The target was a hydrogenase maturation factor from Caballeronia, possibly a single domain of it.

Target sequence: MKRTYAYRGFSIVVETDAAIESSRKTTVGSTDGYFAIVQIATLEGEPITSPVRLTAFGERPFATEADTLMAGHSAGQRIIEDVLNADRDGQSDARK

Starting antibody Fv, with VH and VL each numbered sequentially: VH: DVQLQESGPSLVKPSQTLSLTCSVTGDSVSSGIWSWIRKFPGNRLEYMGYVFIGGLTNYNPSLKSRISITRDTSKNQYYLDLNSVTTEDTATYYCANLQGGYWGQGTLVTVSA VL: DIVLTQSPATLSVTPGNSVSLSCRASQSVGTLLHWYQQKSHESPRLLIKAASTLMSGIPSRFSGSGSGTDFTLSINSVETEDFGMYFCQQSNNLPRTFGGGTKLEIK

Modelled complex:
Amino acid sequence: MKRTYAYRGFSIVVETDAAIESSRKTTVGSTDGYFAIVQIATLEGEPITSPVRLTAFGERPFATEADTLMAGHSAGQRIIEDVLNADRDGQSDARK
Amino acid sequence: DVQLQESGPSLVKPSQTLSLTCSVTGDSVSSGIWSWIRKFPGNRLEYMGYVFIGGLTNYNPSLKSRISITRDTSKNQYYLDLNSVTTEDTATYYCANLQGGYWGQGTLVTVSA
Amino acid sequence: DIVLTQSPATLSVTPGNSVSLSCRASQSVGTLLHWYQQKSHESPRLLIKAASTLMSGIPSRFSGSGSGTDFTLSINSVETEDFGMYFCQQSNNLPRTFGGGTKLEIK
């Protein structure tokens, strides 16, 4: 499943990635949970960041797609806040 | 009225670092995506990478261990550093803001002993 | 990396005739495919953004179409100023990539 959220002039793209356990009990439509793939993009959909794989606590998958999307959305917002805060606090990246 | 202009050496020796400056007028390098692209002999274009808001960068994986893109917002400039160059890095180098369609004039850099 | 394959490599045309240039992506790029013109000793010039959006200041004889993997740049009634190189570029995936180009030359 894939969702796009607008936030402070960016798009947050969240994709759910089904977790498949090594037990090989998975059938079509049956999963052991989900990981979030989070990427920041322009409002036109052009990627800005490389995709980041997000897990629940302890590297566990999220239980539902809804939880996965919510966690990915929140993580995307934090990434954007960090980028905007670094910009406000001044750049230290300059060649000097 | 956005203008970009590349500056730097036109000749670099193998194993050295290629360093270029892009001077920007008409927009701020503190916002947007500011890219480096190169054109090899034979008309092949390669997207090298960019710097974005907050100093966030993304690099072509083919260059990741050798490339650095930085900026100085007080001078409204951004920079390319490409380490450990070989003759295969001979190309015309462009700075660009692709979302607006703005490119510098390009600068030929030759890597030769 | 997404490979963009442009064809033909060279297209010879008499001014006044119409042409179509092809760009094919190795996997879907949605509509995030852009067209550039580059004349000798000049920087690339953005013609078409997002498959079909004509940029301000570009003559209306240029048009773009396609989505997914197959894209076309069309030039209706080619003029002498149109000769040069044409590149497609995708921005759907990192790294962003360019096609190998089509040279449009006078017949």

Every structure and binding effect described here was computed rather than measured.

We began by swapping VH Gly54 to Ser and VL Arg96 to Lys, and predicted affinity was compromised. Ser54 packed against target Val83, Ala86 and Asp87, while Lys96 traded a hydrogen bond to the target Pro47 backbone for a salt bridge with Glu46. VH Gln99 lost its own bond to Glu46, perhaps through competition. The starting antibody remained our reference.

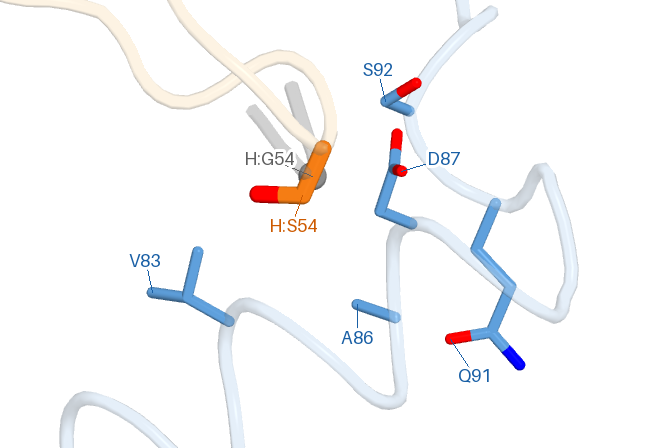
VH Gly54 to Ser beside target Val83, Ala86 and Asp87, with old side chains gray, new ones orange and target residues blue. Throughout, dashed lines are the polar contacts of just the one model drawn; a bond that most other predictions lack is treated as absent in the text.

VH Tyr50 to Ile with VH Asn58 to Tyr yielded a binder predicted to grip far less firmly than the reference. Both positions lie in CDR-H2. Tyr50 had packed on target Ile48 and hydrogen-bonded to its backbone, and Asn58 had bonded to target Ser50. Ile50 made no lasting contact and Tyr58 only grazed that loop, so both holds were gone.

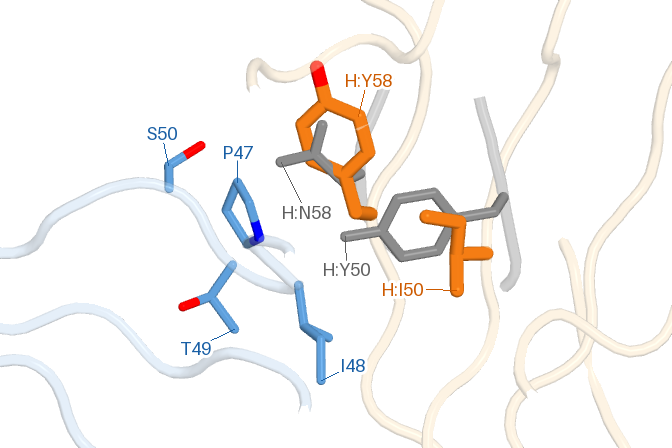
VH Tyr50 to Ile and Asn58 to Tyr, with target Pro47 through Ser50.

With VH Phe52 to Tyr and VL Ser91 to Trp, the design likely ranked far below the reference. Phe52 had rested on target Phe10 and Ile48, and Ser91 had hydrogen-bonded to target Glu46. No reliable pose emerged, so we can only suspect that these sites had little room for an added hydroxyl or a bulky ring.

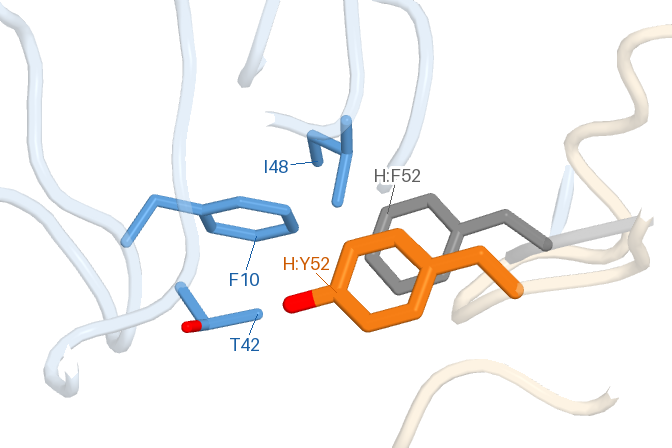
VH Phe52 to Tyr, with target Phe10, Thr42 and Ile48.

In predicted binding, the design with VH Ile53 to Phe and VL Asn92 to Leu was impaired. Ile53 had packed on target Val83 and Asp87; the ring kept Val83 and reached Phe10 and Leu84, but left Asp87. Leu92 stayed marginal. More hydrophobic contact evidently did not ensure a better fit.

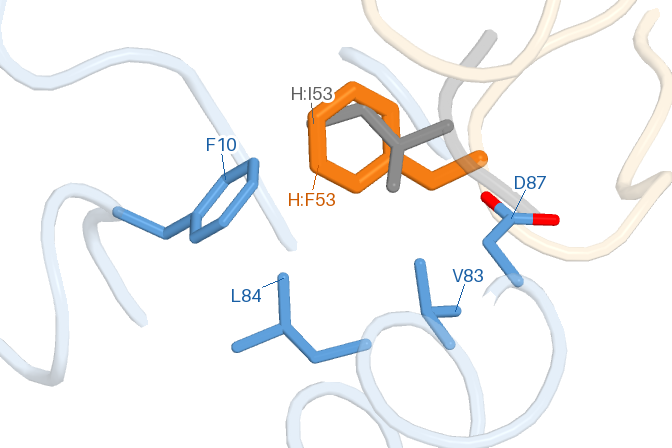
VH Ile53 to Phe, with target Phe10, Val83, Leu84 and Asp87.

Introduced together, VH Gly54 to Asp and VH Gly55 to Leu severely compromised predicted affinity. Leu55 gained packing on target Ala86, but Asp54 found no stable partner. A carboxylate near target Asp87 may have been repelled, and this CDR-H2 turn may need glycine's backbone freedom.

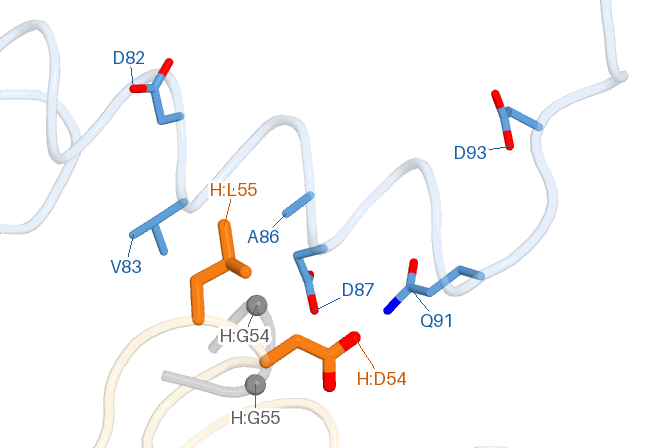
VH Gly54 to Asp and Gly55 to Leu, near target Val83, Ala86, Asp87 and Asp93.

VH Ser30 to Arg with VH Tyr50 to Leu yielded a binder predicted to grip more firmly. In CDR-H1, Ser30 had only brushed target Asp87; the long, positive arginine packed against it, formed a salt bridge and hydrogen-bonded to its backbone. Leu50 gave up tyrosine's hydrogen bond, but VH Ile33, Ile53 and Leu56 gained packing on target Ile48, Phe10 and Thr49, respectively. We carried both swaps forward as the new reference.

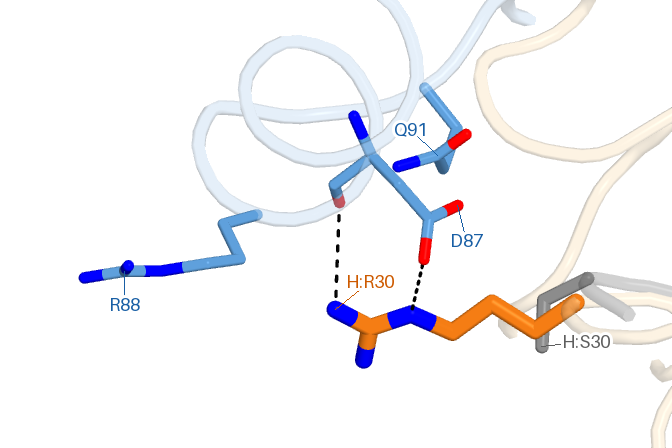
VH Ser30 to Arg, with target Asp87, Arg88 and Gln91.

With VH Phe52 to Arg and VL Ser91 to Arg, the design likely ranked far below that reference. Arg91 replaced serine's hydrogen bond to target Glu46 with a salt bridge, but Arg52 lost the packing on target Phe10 and Ile48. A charge probably suited that hydrophobic patch poorly.

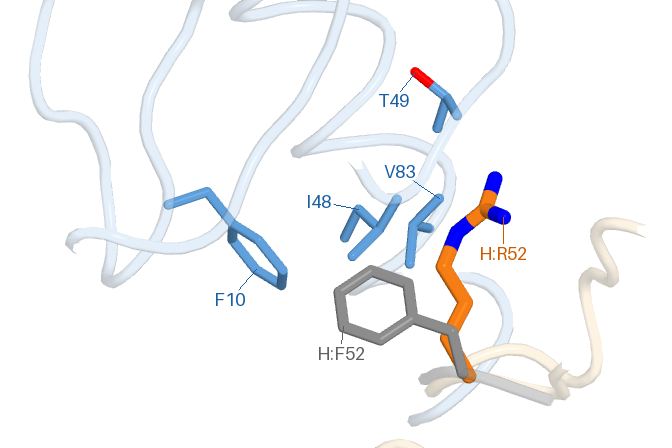
VH Phe52 to Arg, with target Phe10, Ile48, Thr49 and Val83.

Predicted binding was badly impaired in the design with VH Arg30 to Gly and VL Arg96 to Phe. Glycine surrendered nearly all contact with target Asp87. Phe96, in CDR-L3, packed on target Pro47 but could not donate a hydrogen bond to its backbone. Either loss could have mattered.

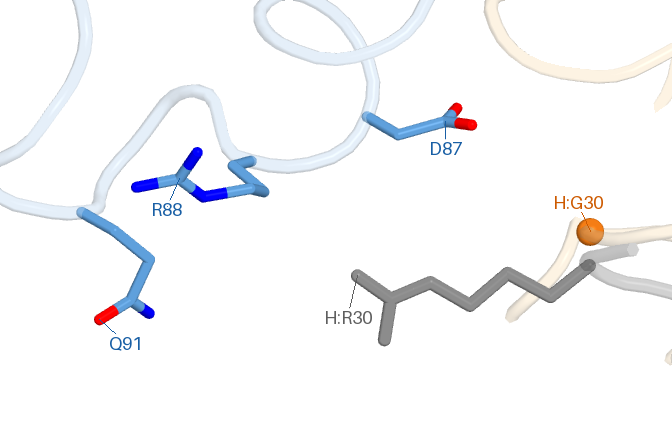
VH Arg30 to Gly, with target Asp87, Arg88 and Gln91.

Swapping VH Leu50 to Thr and VH Asn58 to Leu lowered predicted affinity. The shorter threonine lost leucine's light touch on target Ile48, and Leu58 could not hydrogen-bond to target Ser50. Neighbouring packing on target Ile48 and Phe10 also fell away, suggesting that these positions helped seat the whole patch.

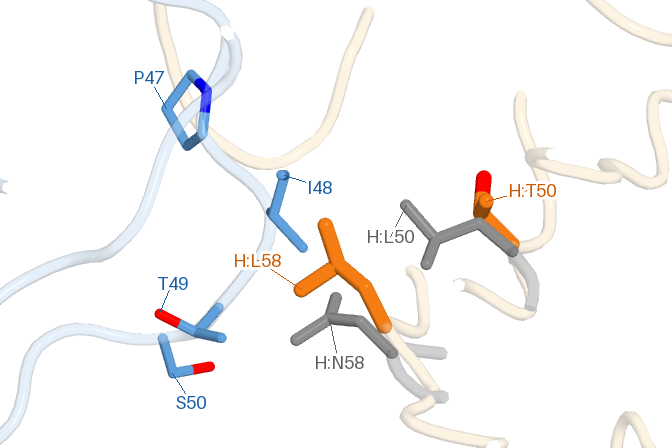
VH Leu50 to Thr and Asn58 to Leu, with target Pro47 through Ser50.

VH Gly54 to Asp with VL Leu94 to Ile yielded a binder expected to hold far less firmly. In the reference, the Gly54 backbone bonded to target Asp87, and Leu94 packed on target Pro47, Ile48 and Thr49. The new pose was too uncertain to read, though aspartate at VH 54 had now accompanied two large drops.

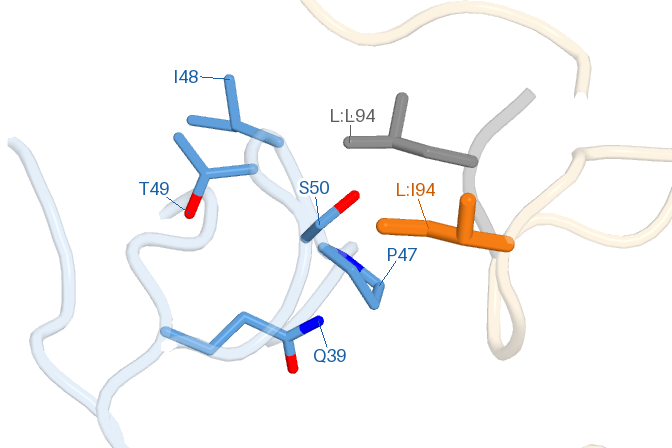
VL Leu94 to Ile, with target Gln39 and Pro47 through Ser50.

With VH Gly54 to Gln and VH Gly55 to Thr, the design likely ranked below the reference. Gln54 packed on target Asp93 but lost the backbone bond to Asp87, and Thr55 scarcely reached target Ala86. Even uncharged side chains seemed to unsettle this turn.

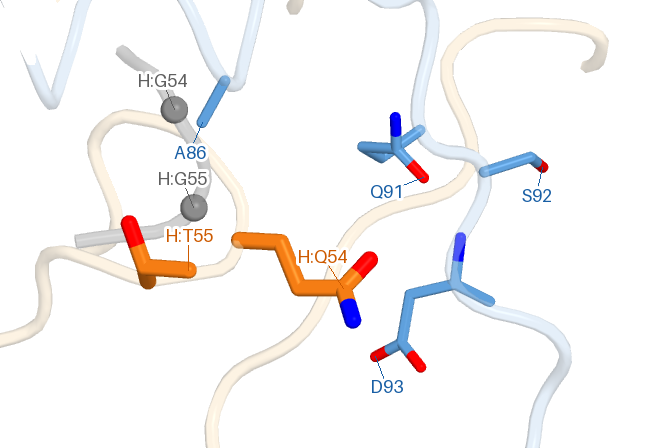
VH Gly54 to Gln and Gly55 to Thr near target Ala86, Gln91 and Asp93, with the old binder laid onto the new pose.

Predicted binding was improved in the design with VH Leu56 to Ile and VL Leu94 to Phe. Position 56 moved its packing from target Thr49 to the more hydrophobic Val83. VH Leu50 now packed on target Ile48, and VH Asn58 bonded to that residue's backbone. Yet Phe94 only grazed target Pro47, and VH Arg30 lost its salt bridge, so the gain may have come from reseating CDR-H2. This pair joined the reference.

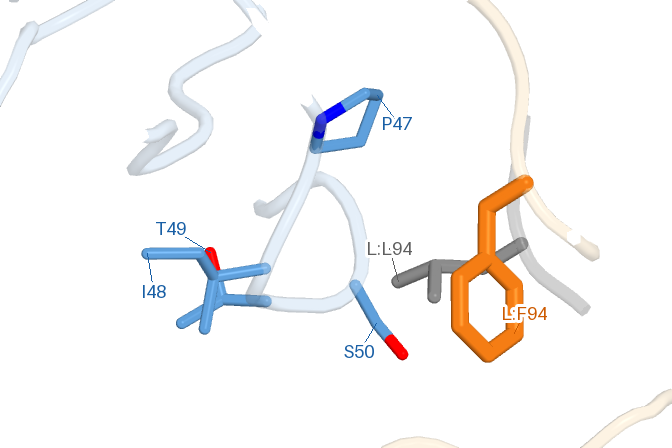
VL Leu94 to Phe, with target Pro47 through Ser50.

Introducing VL Leu32 to Phe and VL Asn93 to Thr sharply compromised predicted affinity. In CDR-L1, Phe32 kept leucine's packing on target Glu44 and Glu46 and added Gly45, while VL His34 gained a bond to Glu46. Thr93 lost a faint contact with target Pro47, and VH Leu50 lost its packing on target Ile48. These contacts hardly explained so large a drop.

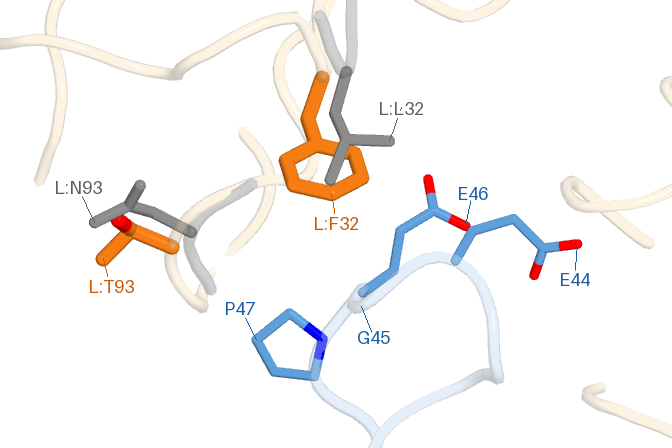
VL Leu32 to Phe and Asn93 to Thr, with target Glu44 through Pro47.

VH Arg30 to Ser with VL Phe94 to Leu, both returns to starting residues, yielded a binder predicted to grip less firmly. Leu94 packed on target Pro47 again, but Ser30 lost the packing and backbone bond at target Asp87, and VH Asn58 let go of the target Ile48 backbone. Arginine may therefore have been useful even without its salt bridge.

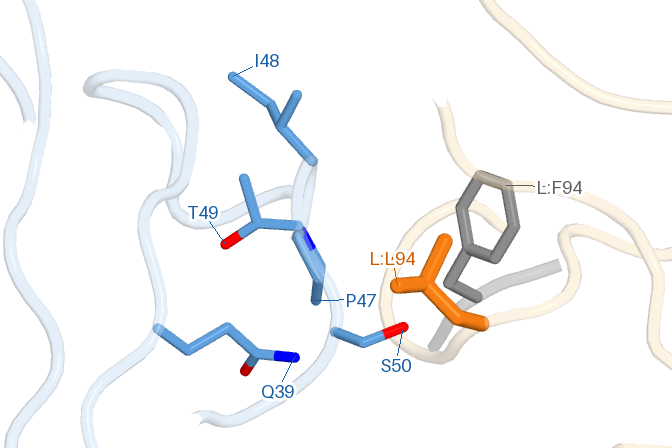
VL Phe94 to Leu, with target Gln39 and Pro47 through Ser50.

With VH Gly55 to Arg and VL Ser91 to Phe, the design likely ranked far below the reference. Gly55 had lain lightly against target Asp93, and Ser91 had bonded to target Glu46, which phenylalanine's ring cannot do. We obtained no trustworthy pose, but once again a large residue at VL 91 went with a large loss.

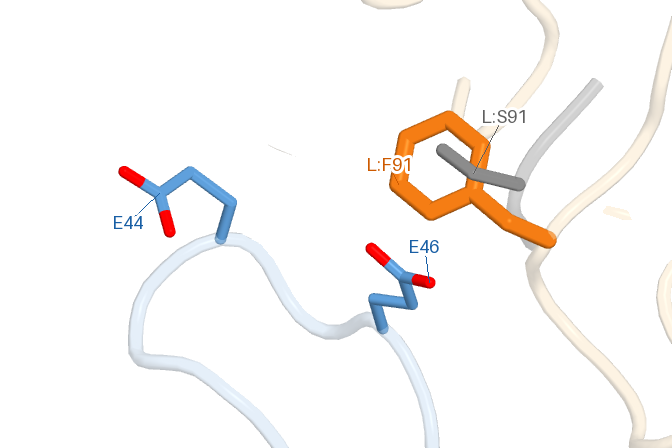
VL Ser91 to Phe, with target Glu44 and Glu46.

In predicted binding, the design with VL Asn92 to Leu and VL Asn93 to His was essentially unchanged. Old and new side chains alike only skimmed target Gly45 and Pro47, which probably explained the tolerance. We kept the reference.

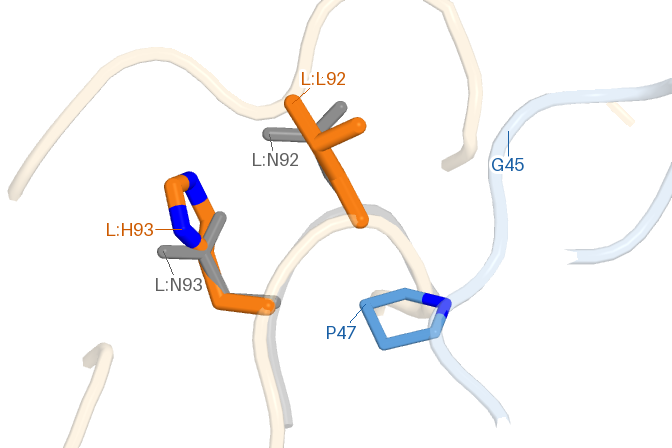
VL Asn92 to Leu and Asn93 to His, with target Gly45 and Pro47.

The best design overall thus carried VH Ser30 to Arg, VH Tyr50 to Leu, VH Leu56 to Ile and VL Leu94 to Phe. It was predicted to bind better than the start, with moderate confidence in its interface.

Its sequence was: VH: DVQLQESGPSLVKPSQTLSLTCSVTGDSVRSGIWSWIRKFPGNRLEYMGLVFIGGITNYNPSLKSRISITRDTSKNQYYLDLNSVTTEDTATYYCANLQGGYWGQGTLVTVSA VL: DIVLTQSPATLSVTPGNSVSLSCRASQSVGTLLHWYQQKSHESPRLLIKAASTLMSGIPSRFSGSGSGTDFTLSINSVETEDFGMYFCQQSNNFPRTFGGGTKLEIK

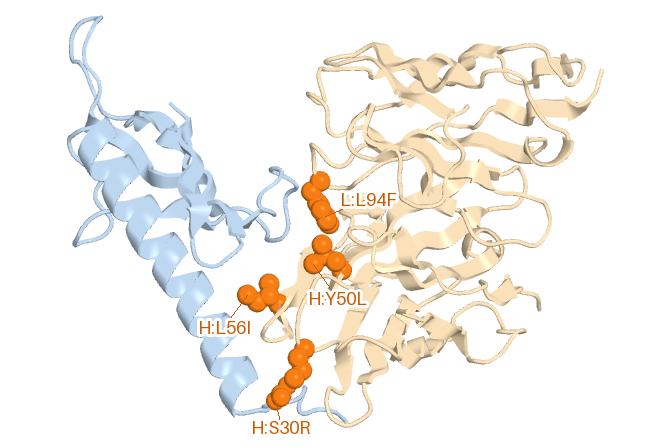
The whole final complex, with the target pale blue, the binder pale orange and side chains that differ from the start as orange spheres.

So what did this target want? Our swaps came in pairs, which makes each preference an inference. The predictions favored a hydrophobic face over target Phe10, Ile48, Val83 and Leu84, built from VH Ile33, Leu50, Phe52, Ile53 and Ile56. At target Asp87 they favored long, positive side chains, VH Arg30 and framework Arg71, alongside glycines at VH 54 and 55.

Along the target loop from Glu44 to Ser50, they favored hydrogen-bond donors: small VL Ser91 for Glu46, VL Arg96 for the Pro47 backbone, and VH Asn58 for Ser50 and the Ile48 backbone. VL Leu32 supplied packing there, VL Phe94 was favored despite little contact, and VL 92 and 93 had some latitude. The predictions argued against replacing either glycine, especially with an acid at VH 54, against polar groups at VH 52 or bulk at VL 91, and against trading those hydrogen bonds for extra packing or a new salt bridge.